# Mutating a nanobody against a Peronosporaceae leucine-rich repeat protein

The target is a leucine-rich repeat-containing N-terminal plant-type domain-containing protein from Peronosporaceae.

Target sequence: MVFHIYNSTITEWSGDSNSISAAAHPRLLVTAVAMTHFPSRFPVGLLQPLPASLLSIQFCGTDFTSLPDDLPSCWHPMAVVAFEYGALTEIPASLLSLQVFTLSLKGNRIETIPQLQEMPPDVDVPELSLTENPLRELPDTLGTPTTPIDRLDLQGTNLTALPPWTQTQVRKTNYMRGTPYCATVAPELQPANVQCGPRSVLDLNLDFPLEFIDAIYTIDRD

Starting nanobody, numbered sequentially rather than by an antibody scheme: QVQLVESGGGLVQTGGSLRLSCAASGRTDSLYAMGWFRQAPGKEREFVSSINLDDGYKFYANSVKGRFTISRDNAKNTVYLQMNSLKAEDTAVYYCAATDDRLFGLLSPEIVDYWGQGTQVTVSS

Folding the sequences together gives this model.
């Protein structure tokens, strides 16, 4: 079951019995919010215990500029958390403290990500997407020397160089298509875990709320 | 077809430890993830911990993180749940679970393909 909000303005989303809850929505798998304006604050209804069945919370085309610090205390482990095509200028630290298989911040306004240096030692994010952000540099370190990422998706960013941890701590792939790095670094100099070609559909778990929403609704991208 | 057999449950005092085991047999080559759910009387079955079998990523319910450790013995198709610092609220039937569904992993009872029969864990004060 999927909970959908599309093309709306939500002044207030309270934490009462009319919100998403284990009692009202015991079989809910996905919450998807697309093209929705939140003039006041982050929905309070999502800052409470959620249905244990919930695997994914996805925002696409929403106008959040920051997120609450207490998401890790409210949100149980999930398969996908996405805040795509929005107005974020940084990775919210609370998202990096979640247990989530795929974290996507595709299409935001993120130019730097110093928050990766401070990732907790007992948290990892197997798949992180920063695709289509104006990201121009990566920090010199990723958490501790043993903090892993499985797949780091940096396609369509402004990166010209990669720090050493992208080789030693990204275990499978750095996706780099559409970056200045791939345009200027000769293929024979590119590390084995850097992919300048397109990402295979078979490498995607649940990649993008826009593609999911397009399958259900016709939407106008940017 | 996959069969899951749990062992290691029992009675333990608050602050104690137990180690659960789950052995998988049958067509185990297709499994994507294995893990543990639990159900206390009158409550819904809830996620405890899982491990992805291809890459070893581990997930823990917030209520058990830091106290429980999931691990795998690839040679025996067996996963273990080391439960430390046990509390009364950990009292439940613990179910081994597995899925061959790659899309979402083993984080929700709705996507479990195979269940064990369960093993009782009782934490007394």
């Amino acid at each position: 079951m999927v909970f959908h909000i599309y093309n709306s303005t939500i002044t207030e989303w309270s934490g009462d019995s009319n919100s998403i809850s284990a009692a009202a929505h015991p079989r809910l798998l996905v919450t998807a919010v697309a093209m929705t304006h939140f003039p006041s604050r982050f929905p309070v209804g999502l800052l409470q215990p959620l249905p244990a069945s919930l695997l994914s919370i996805q925002f696409c085309g929403t106008d959040f500029t920051s997120l609450p610090d207490d998401l890790p205390s409210c949100w149980h482990p999930m398969a996908v958390v996405a805040f795509e095509y929005g107005a974020l200028t940084e990775i919210p630290a609370s998202l990096l403290s979640l247990q989530v298989f795929t974290l996507s911040l595709k299409g935001n306004r993120i130019e730097t990500i110093p928050q990766l240096q401070e990732m907790p030692p007992d948290v990892d994010v197997p798949e992180l997407s920063l695709t289509e952000n104006p990201l121009r540099e990566l920090p010199d370190t990723l958490g501790t020397p043993t903090t892993p990422i499985d797949r780091l998706d940096l396609q369509g960013t402004n990166l010209t160089a990669l720090p050493p941890w992208t080789q030693t701590q990204v275990r499978k792939t750095n996706y780099m298509r559409g970056t200045p790095y791939c345009a200027t670094v000769a293929p024979e100099l590119q590390p084995a875990n850097v992919q300048c070609g397109p990402r295979s559909v078979l490498d995607l778990n649940l990649d993008f709320p826009l593609e999911f929403i397009d399958a259900i609704y016709t939407i106008d991208r940017d | 077809q996959v069969q899951l057999v749990e062992s290691g449950g029992g009675l333990v005092q608050t602050g104690g430890s137990l180690r659960l085991s789950c052995a998988a047999s049958g067509r185990t080559d297709s499994l994507y993830a294995m893990g543990w759910f639990r159900q206390a009387p009158g409550k819904e079955r809830e996620f405890v911990s899982s491990i992805n079998l291809d890459d070893g990523y581990k997930f823990y319910a917030n209520s058990v993180k830091g106290r429980f450790t999931i691990s795998r013995d690839n040679a025996k198709n067996t996963v273990y749940l080391q439960m430390n610092s046990l509390k009364a609220e950990d009292t439940a039937v613990y179910y081994c679970a597995a899925t061959d569904d790659r899309l979402f992993g083993l984080l929700s009872p709705e996507i479990v393909d195979y269940w064990g029969q369960g093993t009782q864990v009782t934490v007394s004060s």

All structures and changes in binding described here come from computation, not measurement.

## CDR2 and its partners in CDR3

What follows from mutating the binder's Y to K at position 57 and E to V at position 110, when Y57 rests against target D124 and P126, and E110 touches target L29 and forms a salt bridge with R27? Predicted affinity is lower than for the starting design. No reliable pose emerges, and neither mutation can be blamed alone.

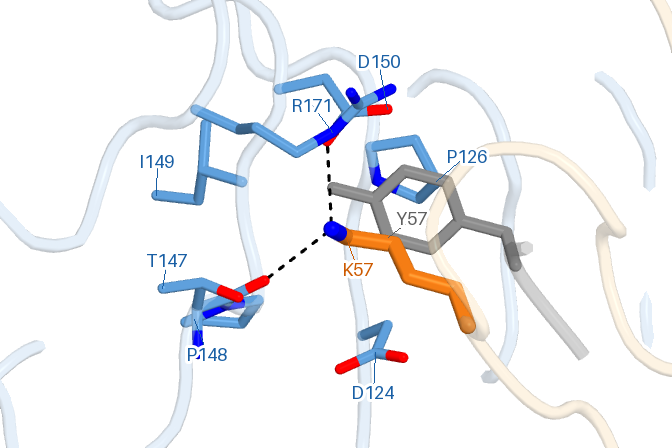
Y to K at position 57 near target D124, P126 and D150, with the old side chain gray, the new one orange and target residues blue. Here and below, any dashes link polar atoms that lie close in one sampled model; some don't hold up in repeat predictions, and the text doesn't count them.

Binder F59 lies against target Q99, V100 and F101. How does F to V at position 59 fare alongside E to N at position 110, the partner of target R27? The candidate is a poorer predicted binder. Its placement is uncertain, but valine may be too small to cover the same surface as the ring.

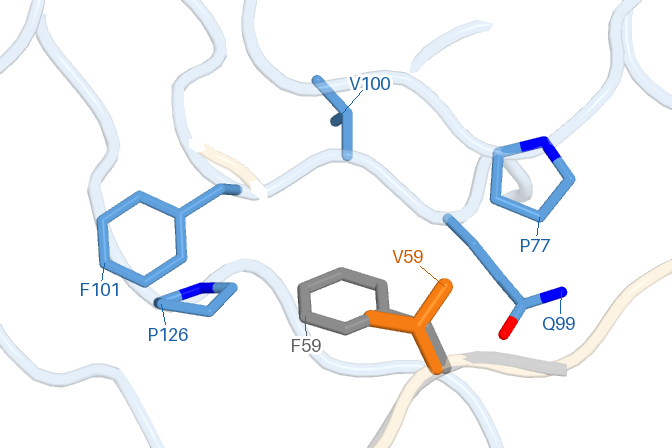
F to V at position 59, overlaid on the earlier pose near target Q99, V100 and F101.

What about F to K at position 59, on that same patch, with D to Q at position 55, where D55 pairs with target K172 but sits near the like-charged D150? Predicted binding is reduced. There is no dependable structure, though a flexible, charged lysine is plausibly a poor substitute for an aromatic ring.

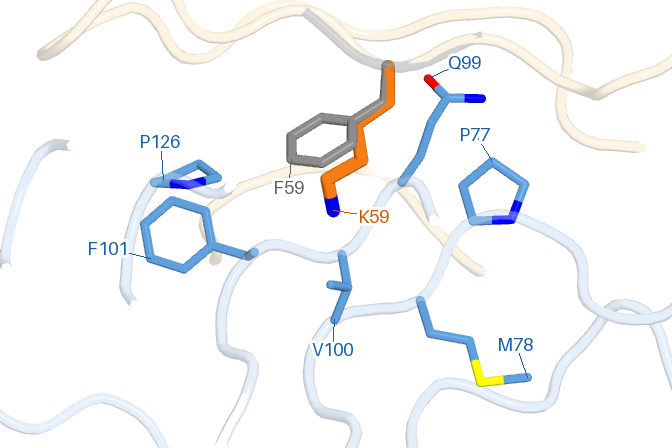
F to K at position 59, placed on the earlier pose beside target Q99, V100 and F101.

Binder Y57 meets target D124 and P126, while binder R102 lies near the positive target R151. What comes of Y to E at position 57 with R to W at position 102? A weaker binder is expected. The contacts are unresolved, but glutamate might be repelled by target D124 and D150.

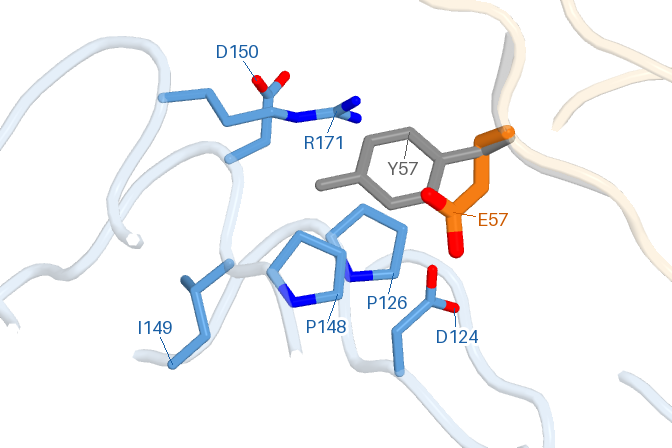
Y to E at position 57, overlaid on the earlier pose near target D124, P126 and D150.

Y to K at position 57 and F to T at position 59 replace the rings lying against target P126 and F101, respectively. What is the effect? The pair is predicted to be damaging, so the starting design remains the best design so far. Lost aromatic contact is a possible cause, with no trustworthy pose to confirm it.

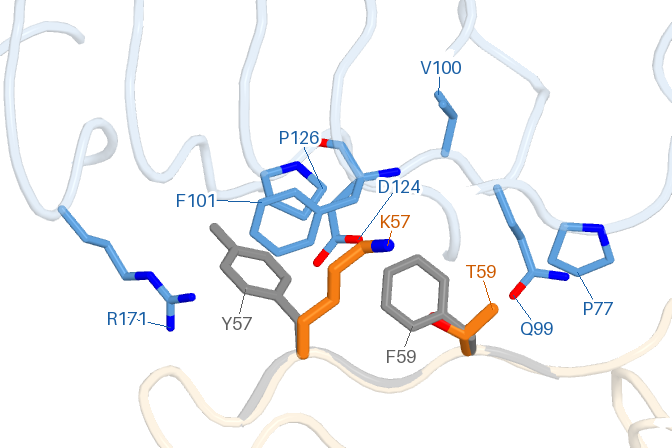
Y to K at position 57 and F to T at position 59, set on the earlier pose by target F101, D124 and P126.

## Around target L55, F101 and D150

Binder N52 only grazes target F101, and binder F104 touches target L55. What happens with N to H at position 52 and F to W at position 104? Predicted affinity is much higher, and both mutations are carried forward.

H52 now rests against target F101, while W104 reaches target V30, L55, A79 and F208. Binder D55 gains a backbone hydrogen bond to target R171, and binder Y57 a hydrogen bond to target D150. The larger rings probably cover these hydrophobic surfaces more fully, though their contributions cannot be separated.

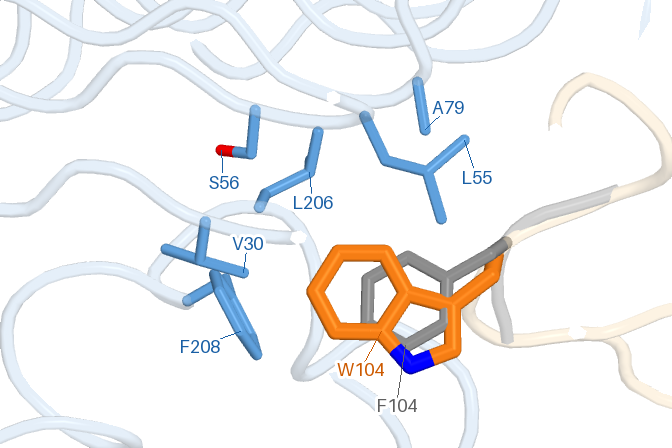
F to W at position 104 among target V30, L55, A79 and F208.

Binder Y57 now touches target D124 and P126 and hydrogen-bonds to D150, whereas binder T99 has no lasting target contact. How do Y to K at position 57 and T to S at position 99 compare with the best design so far? Predicted binding is sharply reduced. The candidate has no settled pose, so contacts cannot explain the drop.

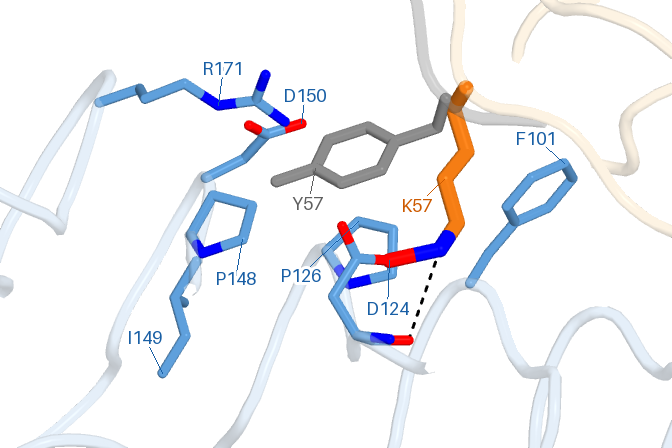
Y to K at position 57 beside target F101, D124, P126 and D150.

What if that tyrosine is mutated instead from Y to H at position 57, with L to K at position 107, where leucine contacts target P77, M78 and A79? This is a far poorer predicted binder. Its structure is uncertain, but placing a charge against that nonpolar stretch could be costly.

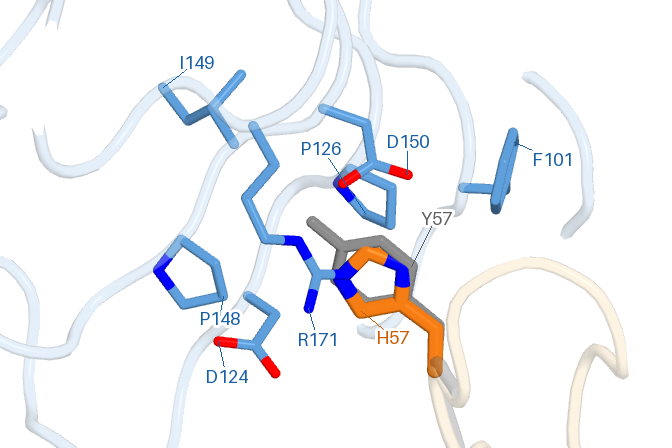
Y to H at position 57, superimposed on the earlier pose near target D124, P126 and D150.

## Around target R27, F208 and R171

Binder L103 leans on target F208, and binder E110 still meets target R27 and L29. What results from L to D at position 103 with E to S at position 110? Predicted affinity is much lower. No pose is reliable, although aspartate would seem ill suited to a phenylalanine neighbor.

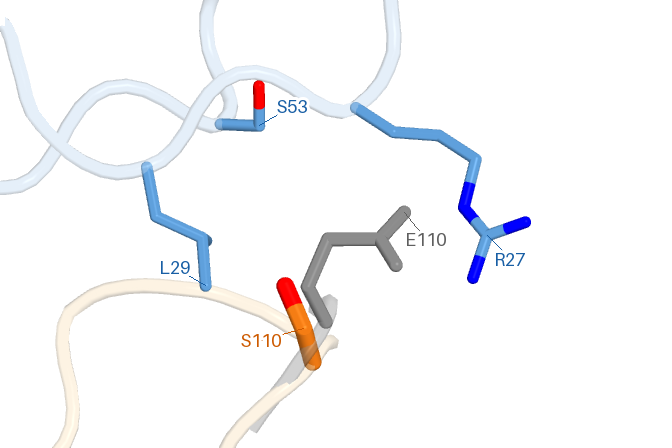
E to S at position 110 near target R27, L29 and S53.

How does the binder respond to Y to K at position 57 and E to A at position 110, replacing the partners of target D150 and R27? It is expected to be a much weaker binder. Giving up both polar interactions may be too costly in this sequence, but the new contacts are unknown.

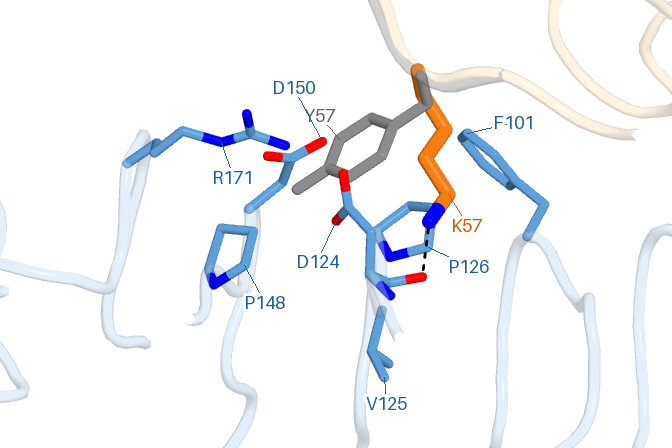
Y to K at position 57 with target D124, P126, D150 and R171.

What do F to A at position 59 and L to G at position 103 do, given that F59 covers target Q99 through F101 and L103 touches target F208? They are predicted to be severely damaging. A59 merely brushes target Q99, and G103 makes no steady contact. Binder Y57 trades target D150 for F101, and binder W104 loses target V30. Removing so much hydrophobic bulk probably loosens the wider interface.

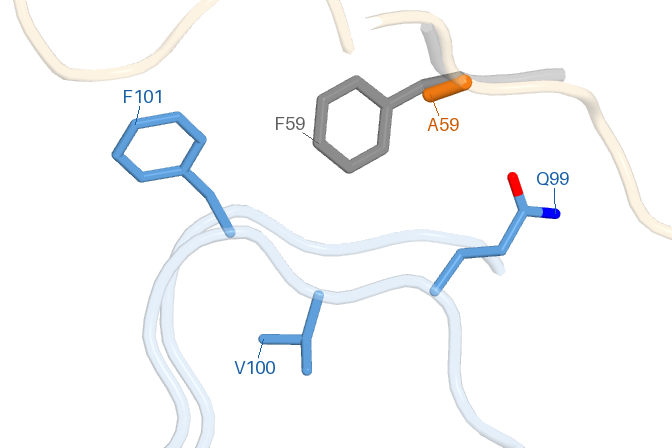
F to A at position 59 facing target Q99, V100 and F101.

Binder D55 has a backbone hydrogen bond to target R171 and lies near target D150, while binder E110 pairs with target R27. Where do D to S at position 55 and E to A at position 110 lead? Predicted binding is improved, making this the best design so far.

S55 keeps the backbone bond, A110 only skims target L29 and S53, and binder W104 loses target F208. Relief of repulsion from target D150 may outweigh the lost salt bridge, though neither mutation is tested alone.

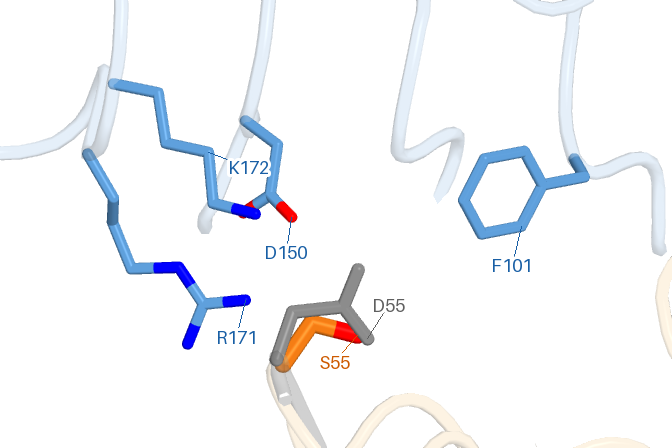
D to S at position 55 near target D150, R171 and K172.

Binder S55 and L103 make backbone hydrogen bonds to target R171 and N205, respectively. What is the effect of S to D at position 55 with L to R at position 103? Predicted affinity is far lower. D55 again sits near target D150, R103 scarcely reaches target L204, and binder D54 loses its salt bridge with target K172. Renewed repulsion may unsettle CDR2.

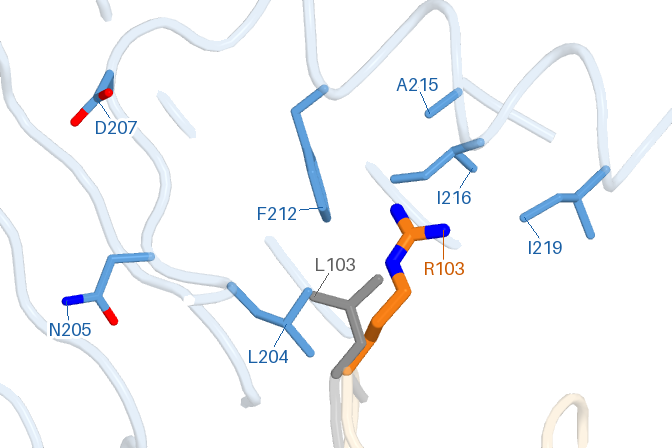
L to R at position 103 near target L204, N205 and D207.

## Around target D124 and S53

Binder Y57 now contacts target D124, P126, P148, D150 and R171. Binder S108 touches target L55 and hydrogen-bonds to the backbone of target S53. How do Y to D at position 57 and S to M at position 108 fare? Predicted binding is greatly reduced, with no convincing pose. Aspartate may be repelled by its acidic surroundings, and methionine lacks serine's hydroxyl.

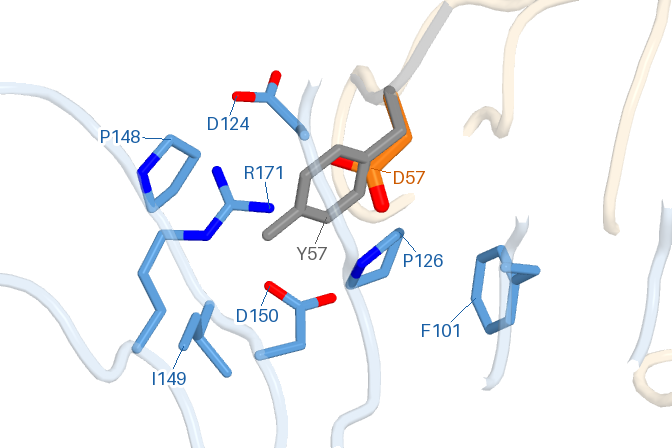
Y to D at position 57, overlaid on the earlier pose by target D124, P126 and D150.

What happens with Y to K at position 57 and L to R at position 103, where the old residues hydrogen-bond to target D150 and N205, respectively? The candidate is a better predicted binder, and both mutations are kept.

The pose shifts. K57 forms a salt bridge with target D124, hydrogen-bonds to its backbone and lies against target P126, while R103 has no steady contact. Binder L106 settles onto target P77, M78 and A79, as binder F47, K65 and L107 lose contacts with target P77, D122 and M78, respectively.

Both mutations also occur in poorer predicted binders, so context evidently matters. All those candidates carry D55, which suggests, without proving, that S55 helps permit this arrangement.

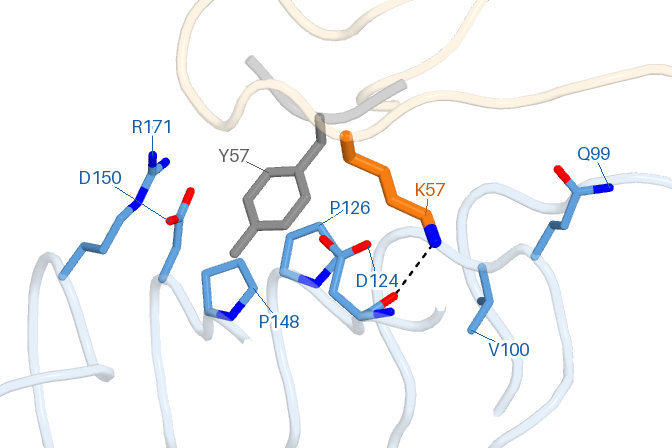
Y to K at position 57 among target Q99, D124, P126 and D150.

## The whole interface

This last candidate is the best overall, with much higher predicted affinity than the start. It carries H52, S55, K57, R103, W104 and A110.

Final sequence: QVQLVESGGGLVQTGGSLRLSCAASGRTDSLYAMGWFRQAPGKEREFVSSIHLDSGKKFYANSVKGRFTISRDNAKNTVYLQMNSLKAEDTAVYYCAATDDRRWGLLSPAIVDYWGQGTQVTVSS

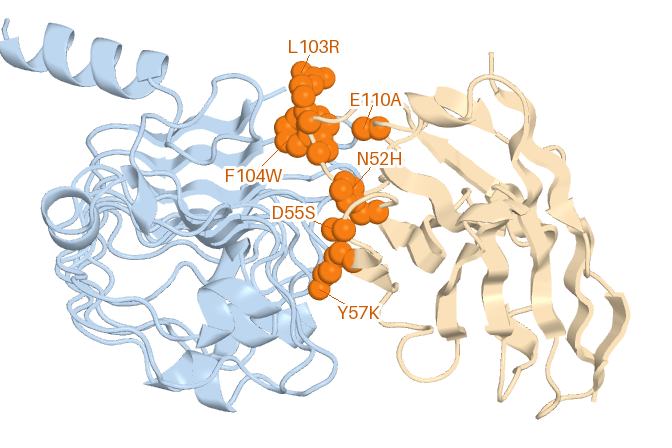
The final complex, with the target pale blue, the binder pale orange and side chains that differ from the start as orange spheres.

The predictions favor a binder that covers the target's nonpolar patches: the rings of H52 and F59 against target F101, and hydrophobic W104, L106 and I111 around target L55 and A79. Near the target's charged residues, they favor a small neutral side chain at binder position 55 and an acidic D54 opposite target K172. Position 57 suits tyrosine or, in the company of S55 and R103, a lysine that reaches target D124. The salt bridge from binder position 110 appears dispensable.

The predictions disfavor acidic residues at binder positions 55 and 57, small or charged replacements for F59, lysine at 107, and aspartate or glycine at 103. Because every candidate combines mutations, each of these preferences remains an inference.